# Nanobody design against Anaerosporobacter pyridoxamine 5'-phosphate oxidase

Target sequence: MFIKVSEELRKAMNRDDVMKTLTTYNEDGIPHTTTYRSLHINNEGRIEYYDCSRCEPDKQDMLYCMAFHKNVDITVITGEGIQHKITGEVSKALIMGEEFTLARHNMKKYDTESELSAIWIINPQDERINLA

Starting nanobody, numbered sequentially along the chain: QVQLQESGGGLVQPGGSLRLSCTASESLSGFNSVGWYRQISGKERELVARITLGGGITDYSDSVKGRFTITRDNTKNTVYLQMNSLKRGDTAVYYCNARVFLPQGSKSIWGQGTQVTVSS

Structure prediction before any mutation:
């Protein structure tokens, strides 16, 4: 089960002019924070992002978090200093199938240099809103 | 190459209405969102209204809430902006924008723009 995030977060996640970061944790509990502009809310209310395995080494951290039920953290910061912090459970990585194939096809149509390796799906578990 | 074609701009008196249309050369299902931006002379381009095509979530700038309505017709690959209660401050070039999320960012596709002038 997962929470329904606020309407403010759903709107903010679909913007590309806000900072969107993902923090993962390795086996030793060391955090790694990466900016993923593709972070968004899908039709089911889950968080997705598009991963390129040749771009970053953090795929192993996501696999670890999924396998051992370590939550990840997502931060969205708007221009007025409003900060949405979301704790999420890594649910799955899509590496094949209809959704993956469509996304890969559309991605190649608009960006011939990107290579989709996975669509990561994260179930929101908690949302906090902080003001500056 | 995807093309966005706007129509429906023009001259209208304050308090009047216009409906803008944006037709895509391909299915709307290929985009994560479609919407409208405007550029008031001497200012940066700003969001007016946006609709996500996977969830139907709408987003409006505060200056147009309650007056403008964004809708879509997937069978015609068209997004509409109904603009009611127009004010002189709404005078701008209105641009259709479609957006696709990519692993390292997003790609915007822009129409040519259509002029809306609100003047007596």
């Amino acid at each position: 089960m997962f929470i329904k995030v606020s309407e403010e977060l759903r709107k903010a996640m679909n913007r590309d002019d806000v900072m969107k970061t993902l923090t993962t944790y390795n086996e030793d509990g060391i955090p790694h924070t990466t900016t993923y502009r593709s972070l968004h809310i899908n039709n089911e209310g889950r968080i997705e992002y598009y991963d390129c395995s040749r771009c970053e080494p953090d795929k192993q951290d996501m696999l670890y978090c999924m396998a051992f039920h370590k939550n990840v953290d997502i931060t969205v910061i708007t221009g007025e200093g409003i900060q949405h912090k979301i704790t999420g459970e890594v649910s799955k990585a899509l590496i094949m199938g209809e959704e993956f194939t469509l996304a890969r096809h559309n991605m190649k149509k608009y960006d011939t240099e990107s290579e989709l390796s996975a669509i990561w799906i994260i179930n929101p578990q908690d949302e906090r809103i902080n003001l500056a | 190459q995807v093309q966005l074609q706007e129509s429906g701009g023009g001259l209208v008196q304050p308090g009047g209405s216009l409906r803008l249309s944006c037709t895509a050369s391909e299915s709307l299902s290929g985009f994560n969102s479609v919407g409208w931006y405007r550029q008031i002379s001497g200012k940066e381009r700003e969001l007016v209204a946006r609709i996500t095509l996977g969830g139907g979530i709408t987003d409006y700038s505060d200056s147009v809430k309650g007056r403008f309505t964004i809708t879509r017709d997937n069978t015609k690959n068209t997004v509409y902006l109904q603009m009611n209660s127009l004010k002189r401050g709404d005078t701008a070039v209105y641009y259709c924008n479609a957006r696709v999320f990519l692993p390292q960012g997003s790609k915007s596709i822009w129409g040519q723009g259509t002029q809306v002038t609100v003047s007596s």

However plausible they look, all structures and binding effects here were predicted, not measured.

## The binder's CDR loops

Under Glu26 to Ile in CDR1 and Phe101 to Tyr in CDR3, predicted affinity for the target went down. Neither this candidate nor the starting nanobody could be placed reliably on the target, so contacts offered no explanation. The starting sequence remained the template for further substitutions.

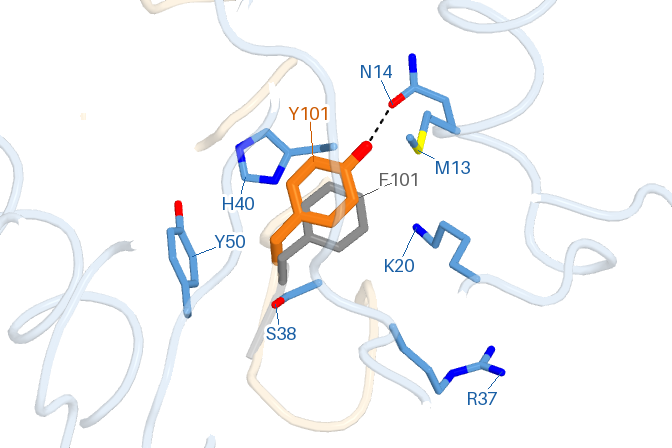
Phe101 to Tyr, with the old side chain in gray, the new one in orange and target residues, including Ser38, His40 and Tyr50, in blue. Here and below, any dashes link polar atoms that lie close in one sampled model; a bond that most other predictions lack is treated as absent in the text.

With Arg99 to Gln in CDR3, the template's predicted affinity was roughly retained. The glutamine amide formed a hydrogen bond to target Asp16, whereas the arginine's placement had been uncertain. That contact brought no clear advantage, and Arg99 stayed.

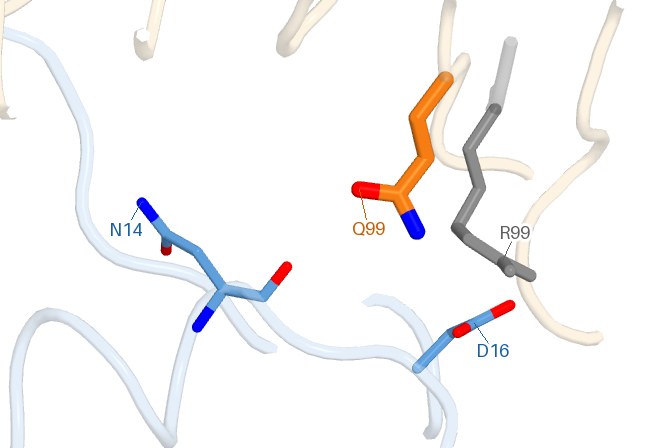
Arg99 to Gln, with target Asn14 and Asp16.

Thr58 to Ser in CDR2, together with Ser106 to Arg in CDR3, seemed to hurt predicted binding. The binding mode was unresolved both before and after, leaving the cause unknown. Both substitutions were dropped.

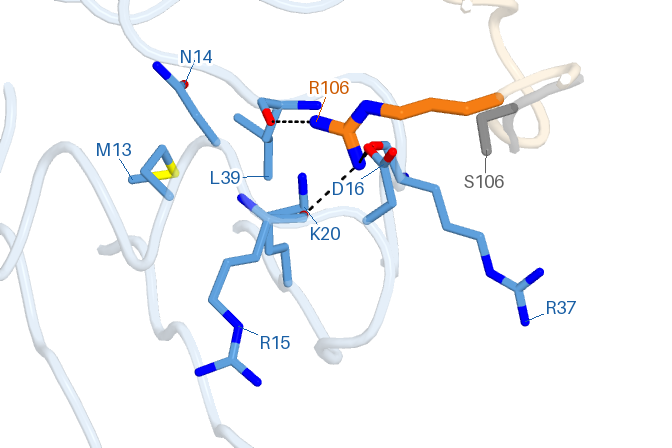
Ser106 to Arg, with target Asn14, Arg15, Asp16 and Arg37.

## CDR3 and the surface around target Tyr50

In terms of predicted binding, Arg50 to Tyr in CDR2 with Pro103 to Phe in CDR3 was an improvement over the template. The model now settled on a binding mode. The binder's new Tyr50 only grazed target Lys11, but Phe103 packed against target Tyr50, Asp51, Cys52, Met107, Ser114 and Leu116. A large aromatic ring plausibly suited this partly hydrophobic site better than proline, although neither substitution was tested alone. The candidate became the template.

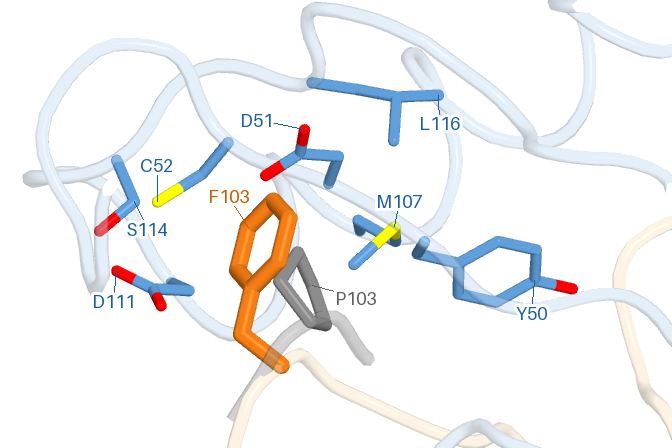
Pro103 to Phe, with target Tyr50, Cys52, Met107 and Leu116.

The predicted affinity of the candidate with Arg99 to Pro and Phe103 to Asn decreased sharply. Arg99 had only brushed target Asp16, while Phe103 had been extensively packed, and without them the binding mode became uncertain again. Putting a small polar amide in place of the ring was a likely cause, but proline could also have distorted CDR3. The template was kept.

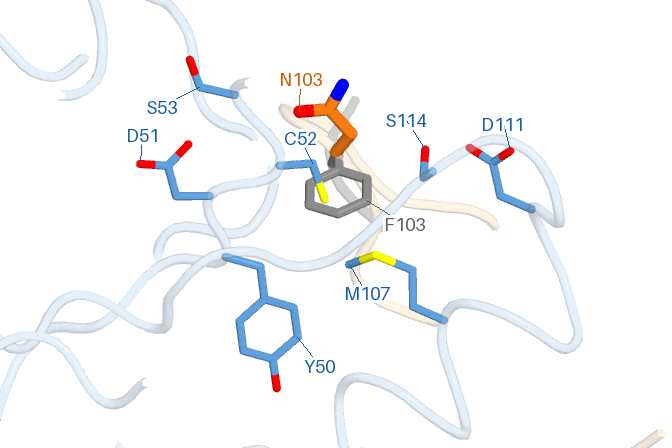
Phe103 to Asn, with target Tyr50, Asp51, Cys52 and Met107.

## CDR1 and neighboring contacts

Upon Glu26 to Met and Asn32 to Val in CDR1, plus Asp59 to Asn in CDR2, the complex was predicted to form far less readily. In the template, Glu26 made a salt bridge with target Lys109, Asn32 hydrogen-bonded to target Tyr50, and Asp59 packed against target Lys11 and formed a salt bridge with it. The candidate had no dependable placement and was discarded. Removing the negative partners of both lysines may have mattered, though the effects could not be separated.

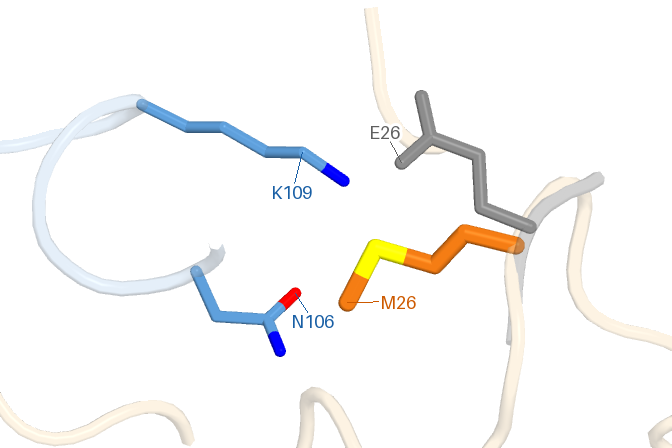
Glu26 to Met, with the candidate laid onto the template's pose beside target Asn106 and Lys109.

Under Ser29 to Lys in CDR1, predicted affinity held about steady. Serine had made only glancing contact with target Leu102, whereas lysine packed against it and formed a salt bridge with target Glu98. The cost of desolvating and ordering a flexible, charged side chain may have offset these contacts. Ser29 was kept.

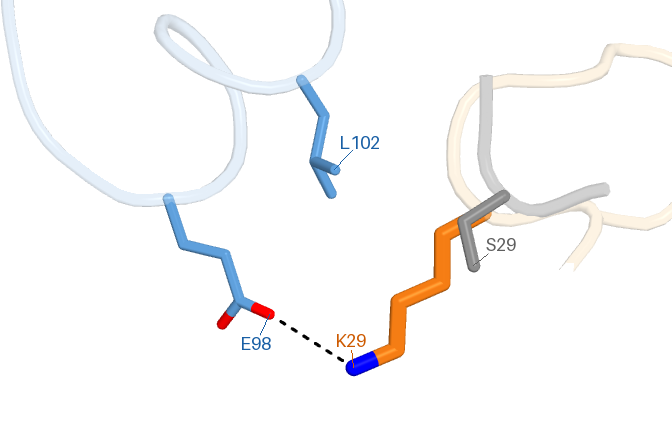
Ser29 to Lys, with target Glu98 and Leu102.

With Asn32 to Tyr in CDR1 and Phe101 to Ile in CDR3, predicted affinity improved over the template. Position 32 gave up its hydrogen bond to target Tyr50 and instead packed on target Asn14 and His40, hydrogen-bonding to the backbone of Ile41. Ile101 kept phenylalanine's packing on target Ser38, His40 and Tyr50 but no longer reached Asn14. The smaller residue may therefore have made room for the new tyrosine.

Elsewhere, the binder's Gly55 backbone gained a hydrogen bond to target Asn43, its Asp59 came near the like-charged target Glu7, and its Ser106 stopped packing on target Asp16. Both substitutions entered the template.

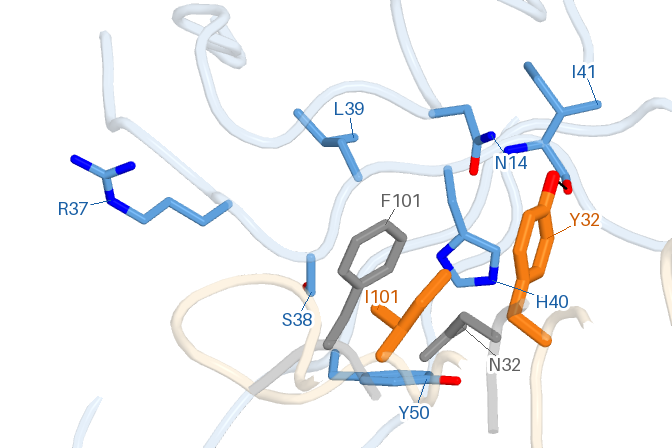
Asn32 to Tyr and Phe101 to Ile, with target Asn14, Ser38, His40, Ile41 and Tyr50.

## CDR2 and the target's N-terminal helix

Ile57 to Phe in CDR2 appeared to help predicted binding. Isoleucine had packed only on target Arg10, while phenylalanine lay against Glu7, Arg10 and Lys11 on the same helix. These charged residues have long aliphatic stems, which a broad ring probably covered better. The close approach of the binder's Asp59 to target Glu7 also disappeared, as did the Gly55 hydrogen bond. Phe57 was carried forward.

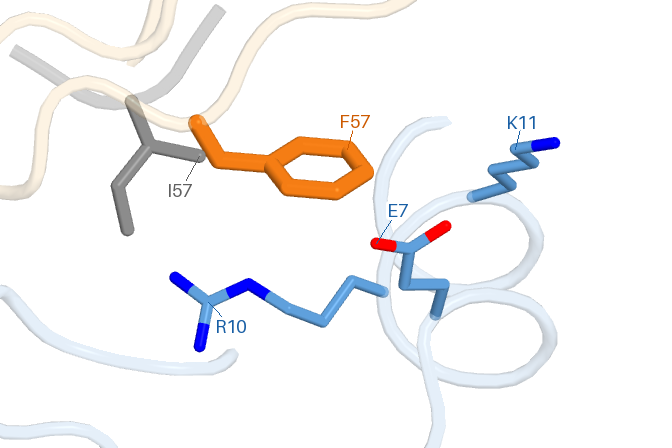
Ile57 to Phe, with target Glu7, Arg10 and Lys11.

For predicted binding, Gly55 to Ser in CDR2 with Arg99 to Lys in CDR3 was a step up from the template. Serine packed on target Asn43, which glycine had hardly reached. Lysine preserved the arginine's salt bridge with target Asp16 and its hydrogen bond to the target Asn14 backbone. The binder's Gly30 lost a backbone hydrogen bond to target Asn106. The added packing was a possible source of the gain, but was not isolated. This candidate became the template.

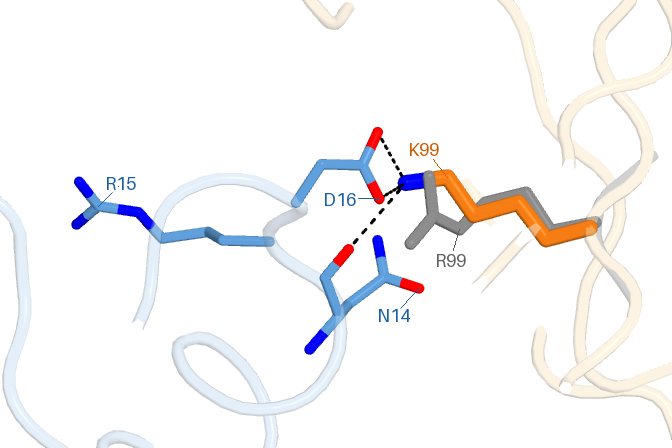
Arg99 to Lys, with target Asn14, Arg15 and Asp16.

## The region around target Tyr110 and Arg37

The candidate with Phe31 to Lys in CDR1 and Gln104 to Thr in CDR3 showed a large decrease in predicted affinity. Phe31 had packed on target Tyr110, whereas lysine formed salt bridges with target Glu48 and Glu99 and packed on the latter. Gln104 had skimmed target Arg37 and Asp111, and Thr104 made a backbone hydrogen bond to Arg37.

The binder's Ser29 also lost its contacts with target Leu102 and Asn106, and Tyr32 stopped packing on target His40. This suggested a disturbance of CDR1 that the new polar contacts could not repay. Neither substitution was kept.

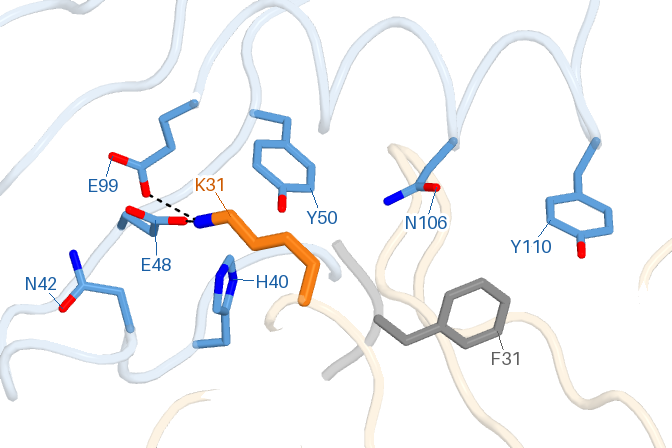
Phe31 to Lys, with target Glu48, Glu99 and Tyr110.

Upon Gly54 to Ser in CDR2, with Gln104 to Arg and Gly105 to Tyr in CDR3, the modelled complex formed much less readily. Ser54 turned a marginal contact with target Asn43 into packing. Arg104 and Tyr105, like the residues they replaced, only brushed the target around Arg37, so the contacts did little to explain the loss. Charge repulsion from Arg37, or the loss of glycine's backbone freedom at 105, may have contributed. The template was unchanged.

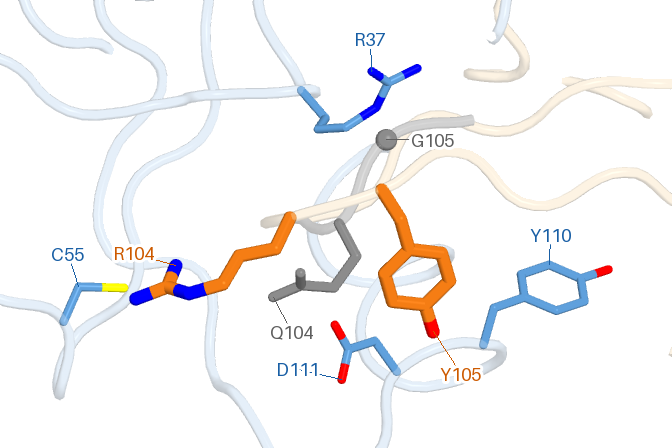
Gln104 to Arg and Gly105 to Tyr, with target Arg37, Cys55, Tyr110 and Asp111.

Under Val100 to Ile, Ile101 to Leu and Gln104 to Arg, all in CDR3, predicted affinity went down. Position 100 kept its packing on target Tyr110 but lost Asn106, and position 101 kept target Ser38 and His40 but lost Tyr50. This time Arg104 formed a salt bridge with target Asp111 and a hydrogen bond to Ser114. The poorer hydrophobic fit may have outweighed those additions, and the candidate was set aside.

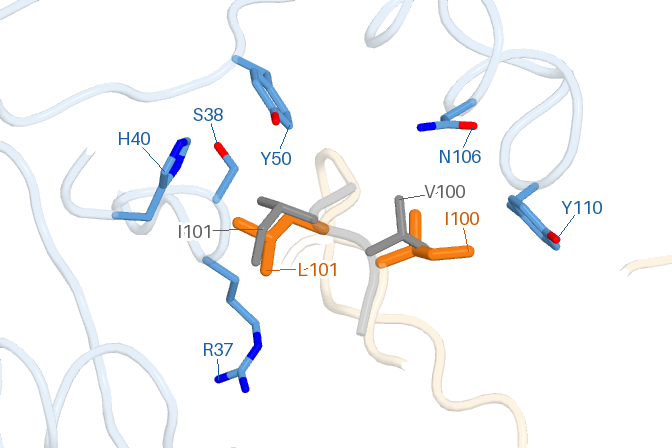
Val100 to Ile and Ile101 to Leu, with target His40, Tyr50, Asn106 and Tyr110.

## Contacts around target Asn14 and Asn43

With Ser33 to Arg in CDR1 and Tyr50 to Phe in CDR2, predicted affinity diminished versus the template. Either ring at binder position 50 packed on target Asn14. Arg33 hydrogen-bonded to Asn14 as serine had and also reached its backbone, while the binder's Tyr32 gained a hydrogen bond to the same residue.

However, the binder's Lys99 lost its bond to that backbone, and Ser106 lost one to target Asp16. The long, positive arginine may have competed with Lys99 for the site. The candidate was not adopted.

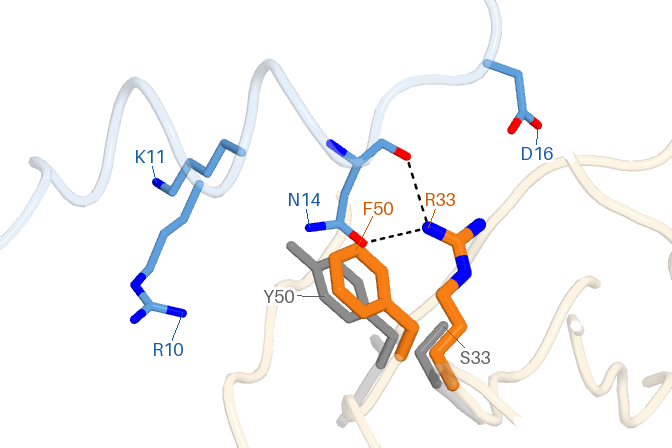
Ser33 to Arg and Tyr50 to Phe, with target Lys11, Asn14 and Asp16.

Tyr50 to Phe, Leu53 to Ile and Gly54 to Ser, all in CDR2, together seemed to help predicted binding. Phe50 kept the packing on target Asn14, neither residue at 53 made a lasting target contact, and Ser54 packed on target Asn43, which glycine had only grazed. The binder's Gly30 regained its backbone hydrogen bond to target Asn106, and Lys99 packed on target Asn14. Meanwhile, Ser29 lost its contacts and Phe31 left target Tyr110.

Phe50 and Ser54 had each appeared in a candidate predicted to bind more weakly, which suggested that their companion substitutions caused those losses. No single change could be credited here, and all three were kept.

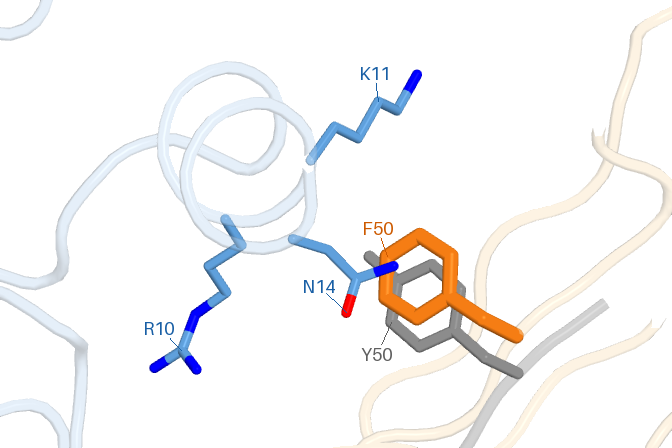
Tyr50 to Phe, with target Arg10, Lys11 and Asn14.

## The interface as a whole

That last candidate was the best overall, with a confidently modelled interface and far better predicted binding than the starting nanobody.

Final sequence: QVQLQESGGGLVQPGGSLRLSCTASESLSGFYSVGWYRQISGKERELVAFITISSGFTDYSDSVKGRFTITRDNTKNTVYLQMNSLKRGDTAVYYCNAKVILFQGSKSIWGQGTQVTVSS

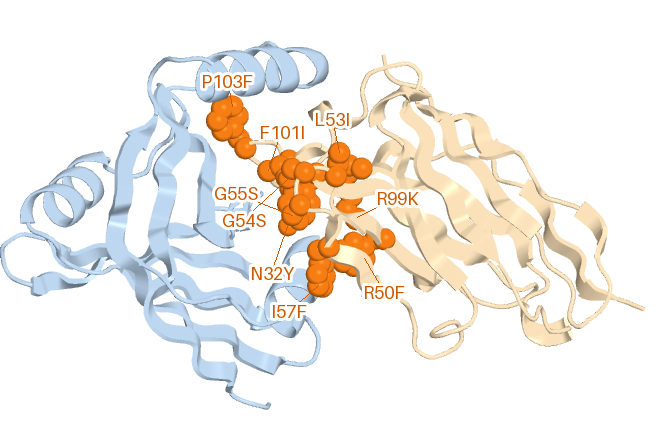
The final complex, with the target in pale blue, the binder in pale orange and side chains that differ from the start as orange spheres.

The predictions favored a binder built around well-fitted hydrophobic and aromatic side chains. In CDR3, Phe103 occupied the site lined by target Tyr50, Cys52, Met107 and Leu116, and Ile101 lay against target Ser38, His40 and Tyr50. The binder's Val100, Leu102, Lys107 and Ile109 gathered around target Tyr110. Aromatic rings at binder positions 32, 50 and 57 covered target His40, Asn14 and the Glu7, Arg10 and Lys11 helix face, respectively.

Around this packing, the predictions favored acidic residues at binder positions 26 and 59, opposite target Lys109 and Lys11, and a positive residue at 99, opposite target Asp16. Serines suited position 33, beside target Asn14, and positions 54 and 55, beside target Asn43.

The predictions disfavored candidates that put a small polar residue at 103, removed the acidic pair, placed a long positive side chain at 31 or 33, reshaped 100 and 101, or added bulk at 104 and 105. Each of these came from combined substitutions, so individual blame remained uncertain. New salt bridges alone did not improve predicted binding, while the clearest single gain came from broader aromatic packing at position 57.